Client: What is the target?

Consultant: It is a bacterial UBP-type domain-containing protein, possibly just one domain of it. The site combines a strand surface around W75, W77 and R82, a helix bearing F58 and I59, and neighboring loops.

Client: The target sequence is: MAQECAHLDQIRITDTDKHVCEDCVKTGSSWVHLRLCLSCGHVGCCDSSPNRHASKHFITSGHPLVRSIEAGESWVWCYVDRVVAGELAE

The starting antibody Fv, numbered sequentially along each chain, is: VH: QVQLQQSGPEDVKPGASVKISCKASGYSFRFFLQLLNWVKQSPGKGLEWLAHINPFGDIVYNPSLKSRATLTVDKSSSTVYLELRSLTSEDSSVYYCARGATRRGGYWMSYWGQGTTVTVSS VL: DIVMTQTPSSLPVSLGDQASISCRSSQSLLVGNGDTFLEWYLQKPGQSPKLLIYKASNRFSGVPDRFSGSGSGTDFTLKISRVEAEDLGIYYCFQSFDTRFTFGAGTKLELK

Backbone model:
Amino acid sequence: MAQECAHLDQIRITDTDKHVCEDCVKTGSSWVHLRLCLSCGHVGCCDSSPNRHASKHFITSGHPLVRSIEAGESWVWCYVDRVVAGELAE
Amino acid sequence: QVQLQQSGPEDVKPGASVKISCKASGYSFRFFLQLLNWVKQSPGKGLEWLAHINPFGDIVYNPSLKSRATLTVDKSSSTVYLELRSLTSEDSSVYYCARGATRRGGYWMSYWGQGTTVTVSS
Amino acid sequence: DIVMTQTPSSLPVSLGDQASISCRSSQSLLVGNGDTFLEWYLQKPGQSPKLLIYKASNRFSGVPDRFSGSGSGTDFTLKISRVEAEDLGIYYCFQSFDTRFTFGAGTKLELK
């Protein structure tokens, strides 16, 4: 696998027991898919969602990497490099 | 050299649909690892960003498309399609696809297709 | 959506002049990691656009050092220290900070 991203050393958290978008629940909003911030553990909604909270979390925190926490998905996305940065085992 | 090859020009009537394509070509190029953008340029006017799609199928559209556009991907051919429906003369433009490269320093729109001219005329 | 305002709309120059193009965003483009997602593109007549500057101040590969980008927050400038004939065309600023990207209206760099 070619590694396109130099931000992998910022991974501190790789899994979560959360099953909701943390920000959406505060307002009663909906989401499509969930993303886990690999630096701090924030769980936000994907860019197909109305609110796009995972991207908003990147903007405020600067934390570069998220993973999908949808069943059967293992990929890692880098917002800084706008590239798939790798995969993580479930 | 990495290149984005777009489909040829389209001459259509108002109310029709078109489906234009953008295919990645070049040595070691990996199309589905990065964000792909569509950009419109009307005759004599500036650039307007239309949409992007990430490798996971998440799509963000410019509201100016008024739900008349659909992006789809054929991963086996490394091709992204932009379908535009209910065309009017306002849709007569050159349409570009653009993306970043596979290496650091190419994360923005550093590679552009040659453009596809769509002409909508009565 | 973030509005990108470019000035001037047209910039007449003589070859060898310094040129300066302004871009203002309706909100800050600064990310929490310190990056600023502001880009500059050049479109020469009959060509596809080309990336010049990314993250406000970084020259893309192959871009001559007579091009420089600066600015922070909401106010950005592209400078050309010595305009050459190959620099003529339309310059666009662009934000990729928000999930919906936007271009400025463009600045046409043209001979007097």
């Amino acid at each position: 696998m070619a590694q396109e991203c130099a931000h992998l050393d910022q991974i501190r958290i790789t899994d979560t027991d959360k099953h909701v978008c943390e920000d959406c629940v505060k307002t009663g909003s909906s989401w499509v898919h969930l993303r886990l911030c690999l630096s701090c553990g924030h769980v936000g909604c994907c860019d197909s969602s109305p609110n796009r909270h995972a991207s908003k979390h990147f903007i405020t925190s600067g934390h570069p990497l998220v993973r999908s926490i949808e069943a059967g998905e293992s990929w890692v996305w880098c917002y800084v490099d706008r590239v798939v940065a790798g995969e993580l085992a479930e | 050299q990495v290149q984005l090859q777009q489909s040829g020009p389209e001459d259509v009537k108002p109310g029709a649909s078109v489906k234009i394509s953008c295919k990645a070509s070049g040595y070691s190029f990996r199309f589905f690892l990065q964000l792909l953008n569509w950009v419109k340029q009307s005759p004599g006017k500036g650039l307007e960003w239309l949409a992007h799609i990430n490798p996971f199928g998440d799509i963000v559209y410019n509201p100016s498309l008024k739900s008349r556009a659909t992006l789809t991907v054929d991963k086996s051919s490394s091709t992204v399609y932009l379908e535009l429906r209910s065309l009017t003369s306002e849709d007569s433009s050159v349409y570009y696809c653009a993306r970043g490269a596979t290496r650091r320093g190419g994360y923005w729109m550093s590679y552009w297709g040659q453009g596809t001219t769509v002409t909508v005329s009565s | 959506d973030i509005v990108m305002t470019q000035t001037p709309s047209s910039l007449p120059v003589s070859l060898g002049d310094q040129a300066s193009i302004s871009c203002r965003s309706s909100q800050s483009l600064l990310v929490g990691n310190g990056d600023t997602f502001l880009e500059w593109y050049l479109q020469k007549p009959g060509q596809s656009p080309k990336l010049l500057i990314y993250k406000a101040s970084n020259r893309f590969s192959g871009v001559p050092d007579r091009f420089s980008g600066s600015g922070s927050g909401t106010d950005f400038t592209l400078k050309i220290s010595r305009v050459e004939a190959e620099d003529l065309g339309i310059y666009y600023c662009f934000q990729s900070f928000d999930t919906r990207f936007t271009f400025g209206a463009g600045t046409k760099l043209e001979l007097k």

What are your answers based on?

Consultant: Every structure and every effect on binding comes from computation, not measurement. Each candidate is compared with the incumbent, the best design so far.

Client: What happens with heavy-chain D58→S/V60→I/T102→S and light-chain S96→Q?

Consultant: The calculation strongly disfavors it and yields no reliable binding mode. In the incumbent, heavy-chain D58 forms a salt bridge with target R35, V60 rests against target D47 and R52, and T102 only grazes target E4. Light-chain S96 hydrogen-bonds to target R82. Serine cannot keep the salt bridge, which may contribute.

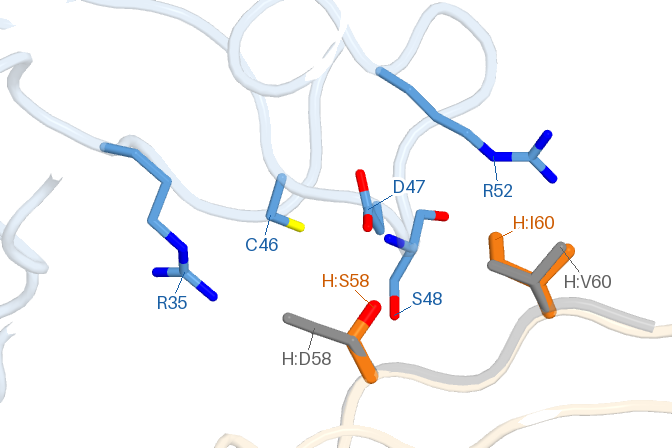
Heavy-chain D58→S/V60→I overlaid on the incumbent's pose near target R35, D47 and R52, with old side chains gray, new ones orange and target residues blue. Only one of the repeated predictions is pictured each time, with dashes for its possible hydrogen bonds; the discussion ignores those that don't recur across predictions.

Client: And heavy-chain F56→T/D58→Y with light-chain G32→I?

Consultant: This is expected to be a much weaker binder, with no dependable placement. Threonine gives up the ring that heavy-chain F56 lays against target W75 and W77, and tyrosine removes the charge facing R35. Isoleucine might crowd the backbone hydrogen bond between light-chain G32 and target I59.

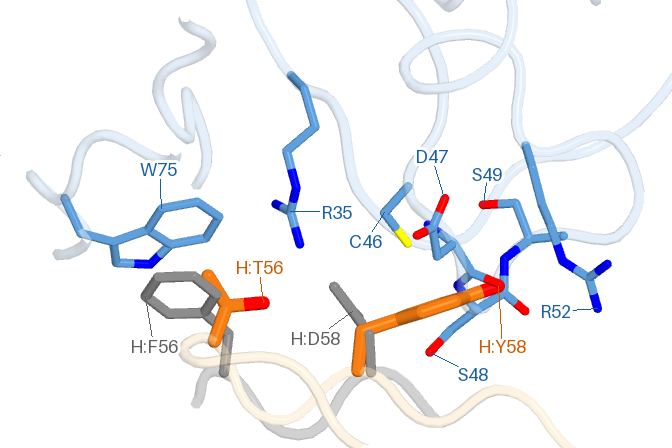
Heavy-chain F56→T/D58→Y superimposed on the incumbent's pose near target R35, D47 and W75.

Client: What about heavy-chain L35→M/R104→S and light-chain T99→K?

Consultant: It scores far below the incumbent, and its pose is uncertain. Heavy-chain L35 and R104 only brush the target, but light-chain T99 lies against target R52, where a lysine could be repelled.

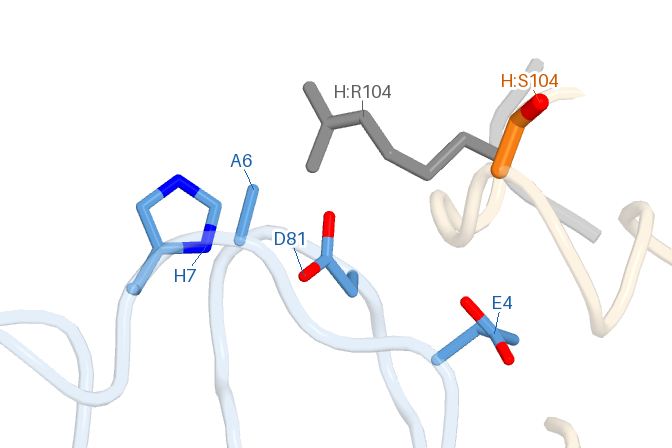
Heavy-chain R104→S beside target E4, A6, H7 and D81.

Client: How does light-chain S96→E fare alone?

Consultant: It is predicted to weaken binding. The backbone hydrogen bond to target R82 survives, but the side-chain one disappears and no salt bridge replaces it. Glutamate has the complementary charge, yet is probably too long to reproduce serine's geometry.

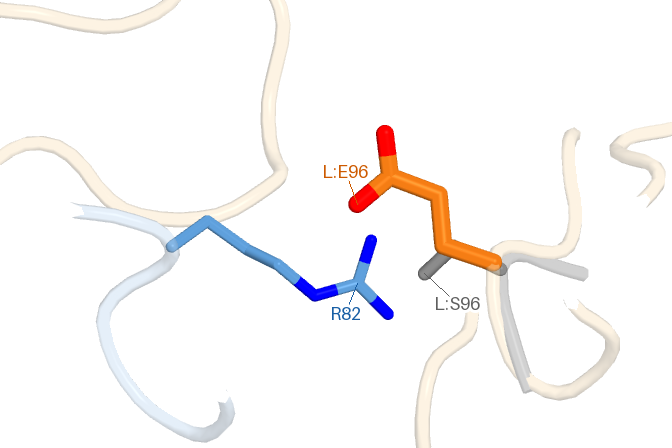
Light-chain S96→E beside target R82.

Client: Take heavy-chain F56→W with light-chain S96→K/R100→N/F101→L.

Consultant: That is predicted to be highly deleterious, leaving no credible pose. Light-chain R100→N removes a like charge near target R52, but S96→K introduces one at R82, which F101 only skims. Heavy-chain F56→W also enlarges the ring against target W75 and W77. Their separate effects are unknown.

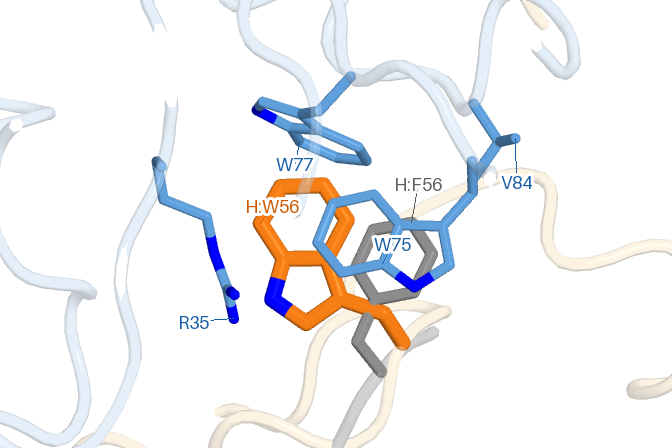
Heavy-chain F56→W among target R35, W75, W77 and V84.

Client: What of heavy-chain D58→I/Y107→F and light-chain S96→Q/R100→K?

Consultant: A much weaker binder is expected, with its position unresolved. Heavy-chain Y107, against target D81, stays aromatic, and light-chain R100, near target R52, stays positive. Likelier causes are the lost charge facing target R35 and the longer side chain at R82.

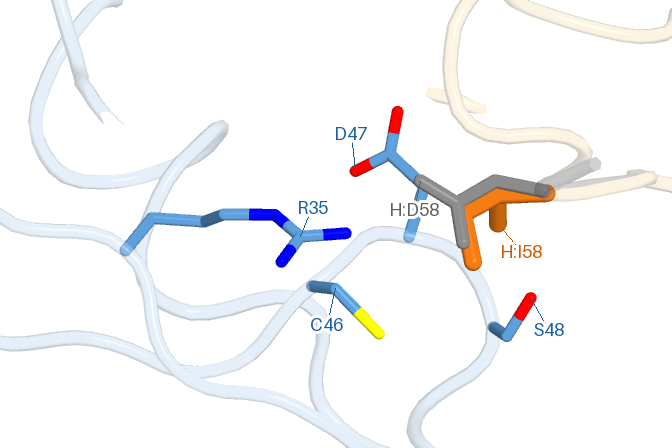
Heavy-chain D58→I overlaid on the incumbent's pose near target R35, C46, D47 and S48.

Client: And heavy-chain F56→Y/D58→K with light-chain F97→G?

Consultant: The calculation heavily disfavors this and cannot place it reliably. Lysine reverses the charge facing target R35, tyrosine adds a hydroxyl near target W75, and glycine removes the ring covering target I59. Any of these could hurt.

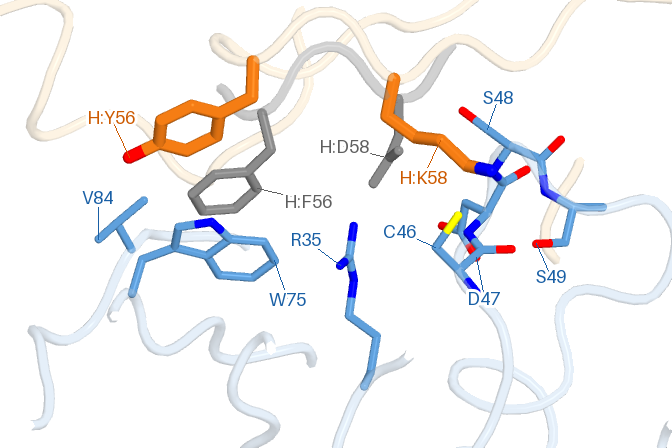
Heavy-chain F56→Y/D58→K laid over the incumbent's pose near target R35, D47 and W75.

Client: How about heavy-chain Q34→W/V60→Y and light-chain V31→F?

Consultant: It is predicted to weaken binding greatly, and no trustworthy complex emerges. Heavy-chain Q34 already touches target V83, and V60 touches D47 and R52, while light-chain V31 meets target F58 and I59. Large rings may not fit these occupied spaces.

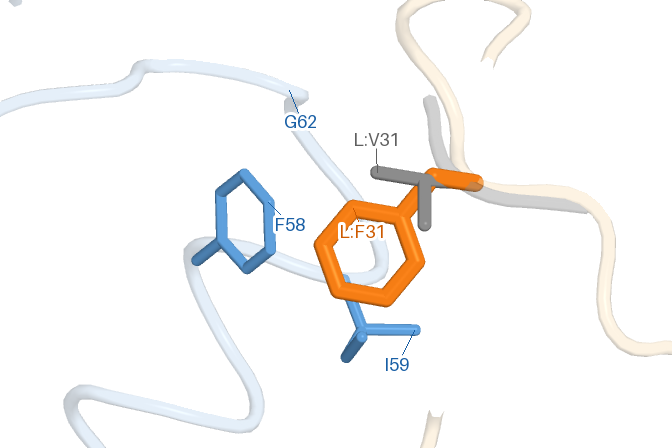
Light-chain V31→F superimposed on the incumbent's pose near target F58, I59 and G62.

Client: What does heavy-chain F56→Y do with light-chain G32→Y/T99→N?

Consultant: This candidate scores far below the incumbent, without a settled pose. The mutations alter the contacts with target W75 and W77, I59, and R52, respectively. Tyrosine in place of glycine, so close to the target helix, is one plausible problem.

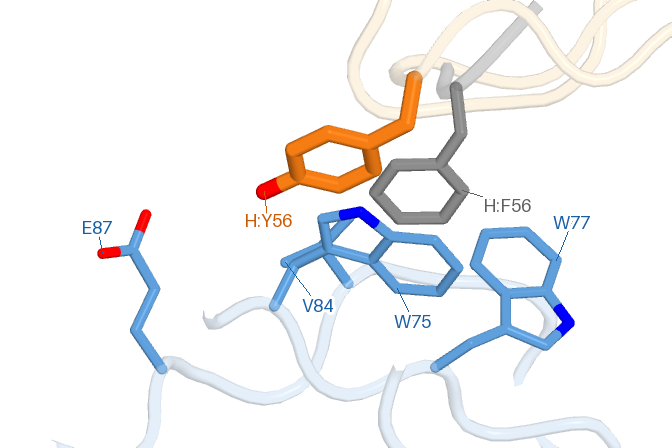
Heavy-chain F56→Y near target W75, W77, V84 and E87.

Client: And heavy-chain V60→P with light-chain V31→T/G32→Y?

Consultant: It is strongly disfavored by the calculation, and its binding mode is unclear. Proline constrains the backbone near target D47 and R52. Threonine brings polarity to the hydrophobic target F58 and I59, while tyrosine may crowd the adjacent backbone hydrogen bond.

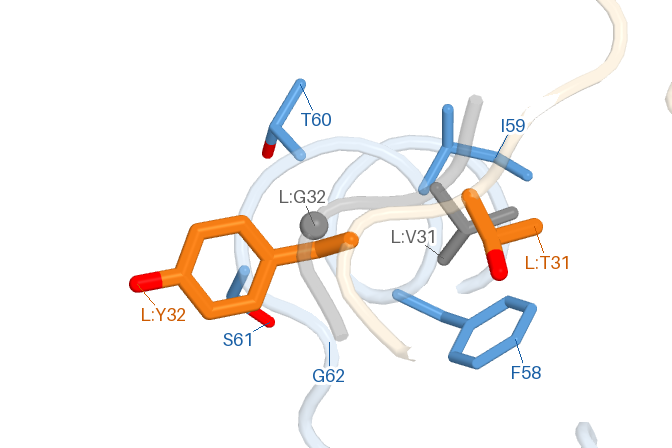
Light-chain V31→T/G32→Y along target F58, I59, T60, S61 and G62.

Client: What about heavy-chain L33→Q/P55→M/Y107→H?

Consultant: The predicted effect is severely deleterious, with no convincing pose. Heavy-chain L33 and P55 both lean on target V84, P55 also meets W77, and Y107 meets D81. Polar glutamine and flexible methionine may suit that hydrophobic surface poorly.

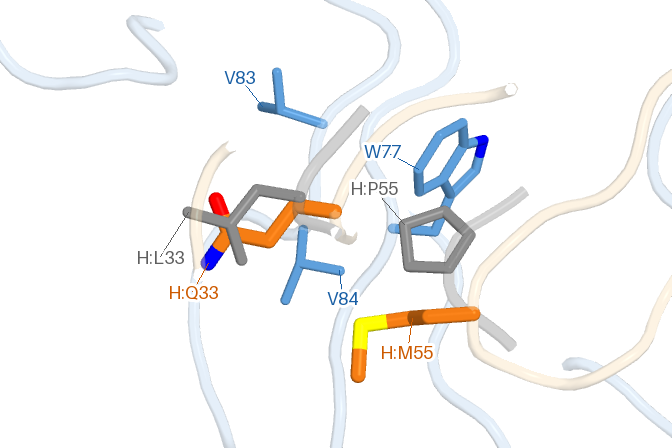
Heavy-chain L33→Q/P55→M near target W77, V83 and V84.

Client: How does heavy-chain R103→K do?

Consultant: It is predicted to strengthen binding and becomes the incumbent. Arginine's salt bridge with target E4 is lost, and lysine only grazes target Q3. However, heavy-chain G106 gains a backbone hydrogen bond with target D81, and L33 reaches Q3. The benefit seems to come from the loop settling differently.

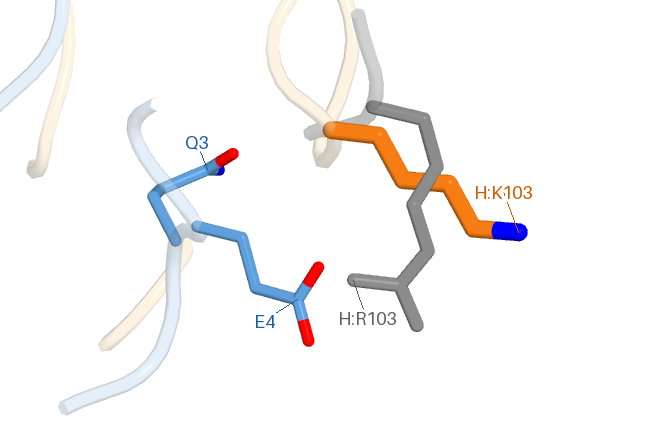
Heavy-chain R103→K beside target Q3 and E4.

Client: From there, what about heavy-chain F29→S/F31→S/Q34→A/M109→T?

Consultant: This scores above the incumbent and replaces it. Of these positions, only 34 touches the target steadily: glutamine meets V83, whereas alanine meets W77. Heavy-chain K103 now lies against target D81 with a backbone hydrogen bond, and F56 gains R35 while leaving V84. Contacts with target Q3 and A6 also lapse. Smaller side chains may allow closer seating, but no mutation can be credited individually.

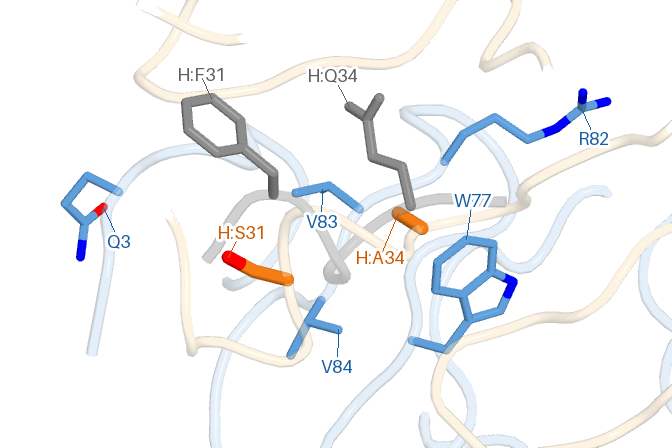
Heavy-chain Q34→A/F31→S near target Q3, W77, R82, V83 and V84.

Client: And heavy-chain D58→V with light-chain N33→L/T99→N?

Consultant: It is expected to be a weaker binder, in a different pose. Heavy-chain position 58 trades its salt bridge with target R35 for contact with L8 and D9. Light-chain position 33 moves from target G62 to T60, and position 99 leaves R52 to hydrogen-bond with D9. These new contacts apparently fail to compensate.

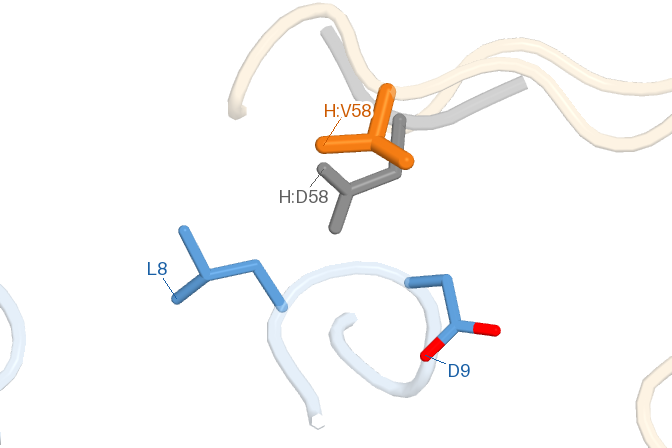
Heavy-chain D58→V near target L8 and D9, with the old binder laid onto the new pose.

Client: What happens with heavy-chain G100→L and light-chain F60→A/F97→Y?

Consultant: The calculation favors it, so it is carried forward. Light-chain Y97 covers target I59 as phenylalanine does, and the other mutated positions have no steady target contact before or after. Heavy-chain R99, A101 and T102 gain hydrogen bonds with target R82, while light-chain S96 loses its backbone bond there and T99 its bond to R52. A reshaped heavy-chain CDR3 may explain the gain, though the responsible mutation is unclear.

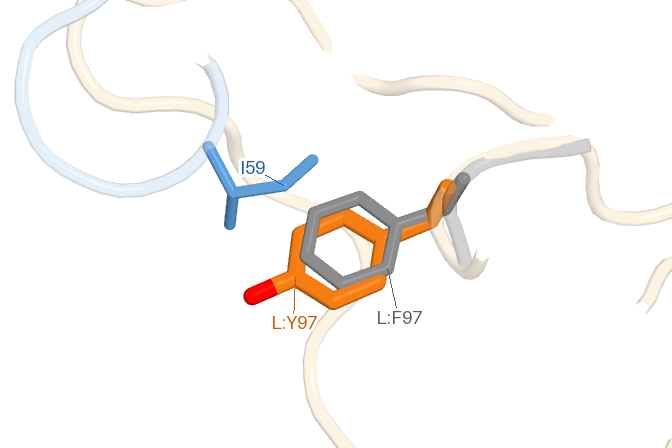
Light-chain F97→Y against target I59.

Client: How about heavy-chain D58→N/G106→S and light-chain G32→A?

Consultant: It is predicted to weaken binding sharply. Asparagine hydrogen-bonds to target R35 and S48 but cannot form the salt bridge. Heavy-chain S106 loses glycine's faint touch on target E4, while light-chain A32 keeps the backbone bond to target I59 and adds contact with T60 and S61. Elsewhere, heavy-chain K103 gains a salt bridge with target D81, but A34 leaves W77 and R99 releases R82. The missing charge at position 58 is a plausible cause, though not an isolated one.

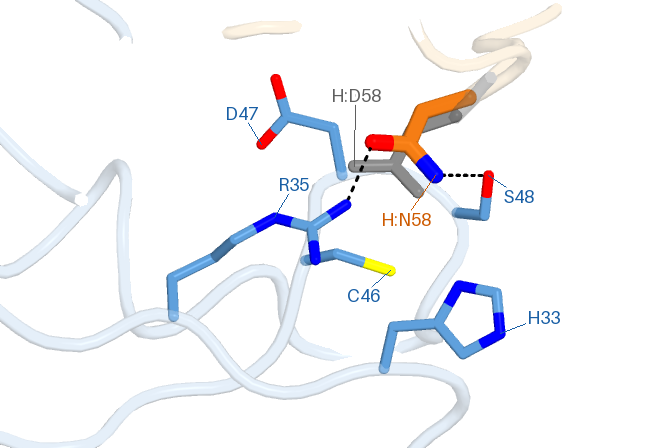
Heavy-chain D58→N among target H33, R35, C46, D47 and S48.

Client: And heavy-chain R30→K?

Consultant: It is predicted to be neutral, so the incumbent stays. Both side chains rest against target W75, suggesting that either long, positive residue serves.

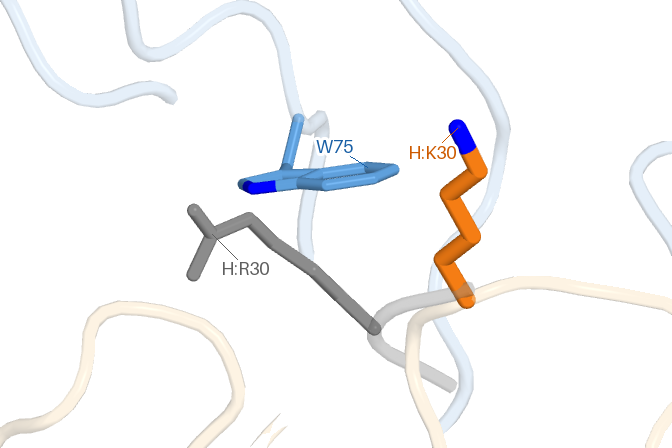
Heavy-chain R30→K against target W75.

Client: Which design comes out best overall?

Consultant: The one carrying heavy-chain F29→S/F31→S/Q34→A/G100→L/R103→K/M109→T and light-chain F60→A/F97→Y. It scores far above the start, and its modelled interface is confident.

Its sequence is: VH: QVQLQQSGPEDVKPGASVKISCKASGYSSRSFLALLNWVKQSPGKGLEWLAHINPFGDIVYNPSLKSRATLTVDKSSSTVYLELRSLTSEDSSVYYCARLATKRGGYWTSYWGQGTTVTVSS VL: DIVMTQTPSSLPVSLGDQASISCRSSQSLLVGNGDTFLEWYLQKPGQSPKLLIYKASNRASGVPDRFSGSGSGTDFTLKISRVEAEDLGIYYCFQSYDTRFTFGAGTKLELK

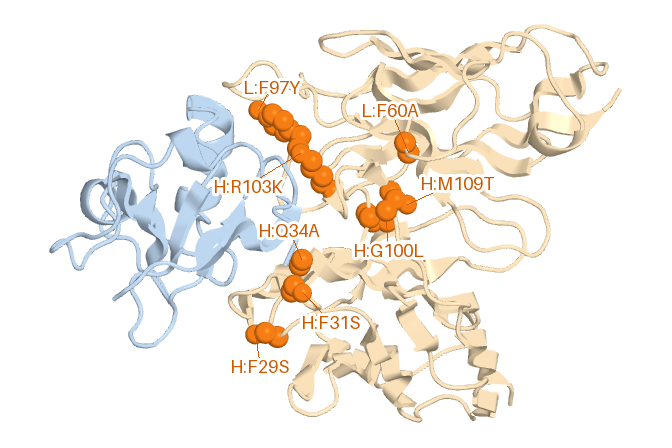
The whole final complex, with the target pale blue, the binder pale orange and side chains that differ from the start as orange spheres.

Client: What does this target want from a binder?

Consultant: In the heavy chain, the predictions favor aspartate at 58 facing target R35, and A34, P55 and F56 against the surface around target W77. They favor lysine over arginine at 103, in a loop that hydrogen-bonds with target D81 and R82, and accept either at 30.

In the light chain, they favor compact V31 and G32 along the target helix and an aromatic ring at 97 over target I59. Target R82 pairs with short, polar S96 and forms a salt bridge with E39.

They argue against glutamate at light-chain 96. They also caution against removing the charge at heavy-chain 58, adding bulk where the fit is close, or adding positive charge beside the target's arginines, although these lessons rest on combined mutations.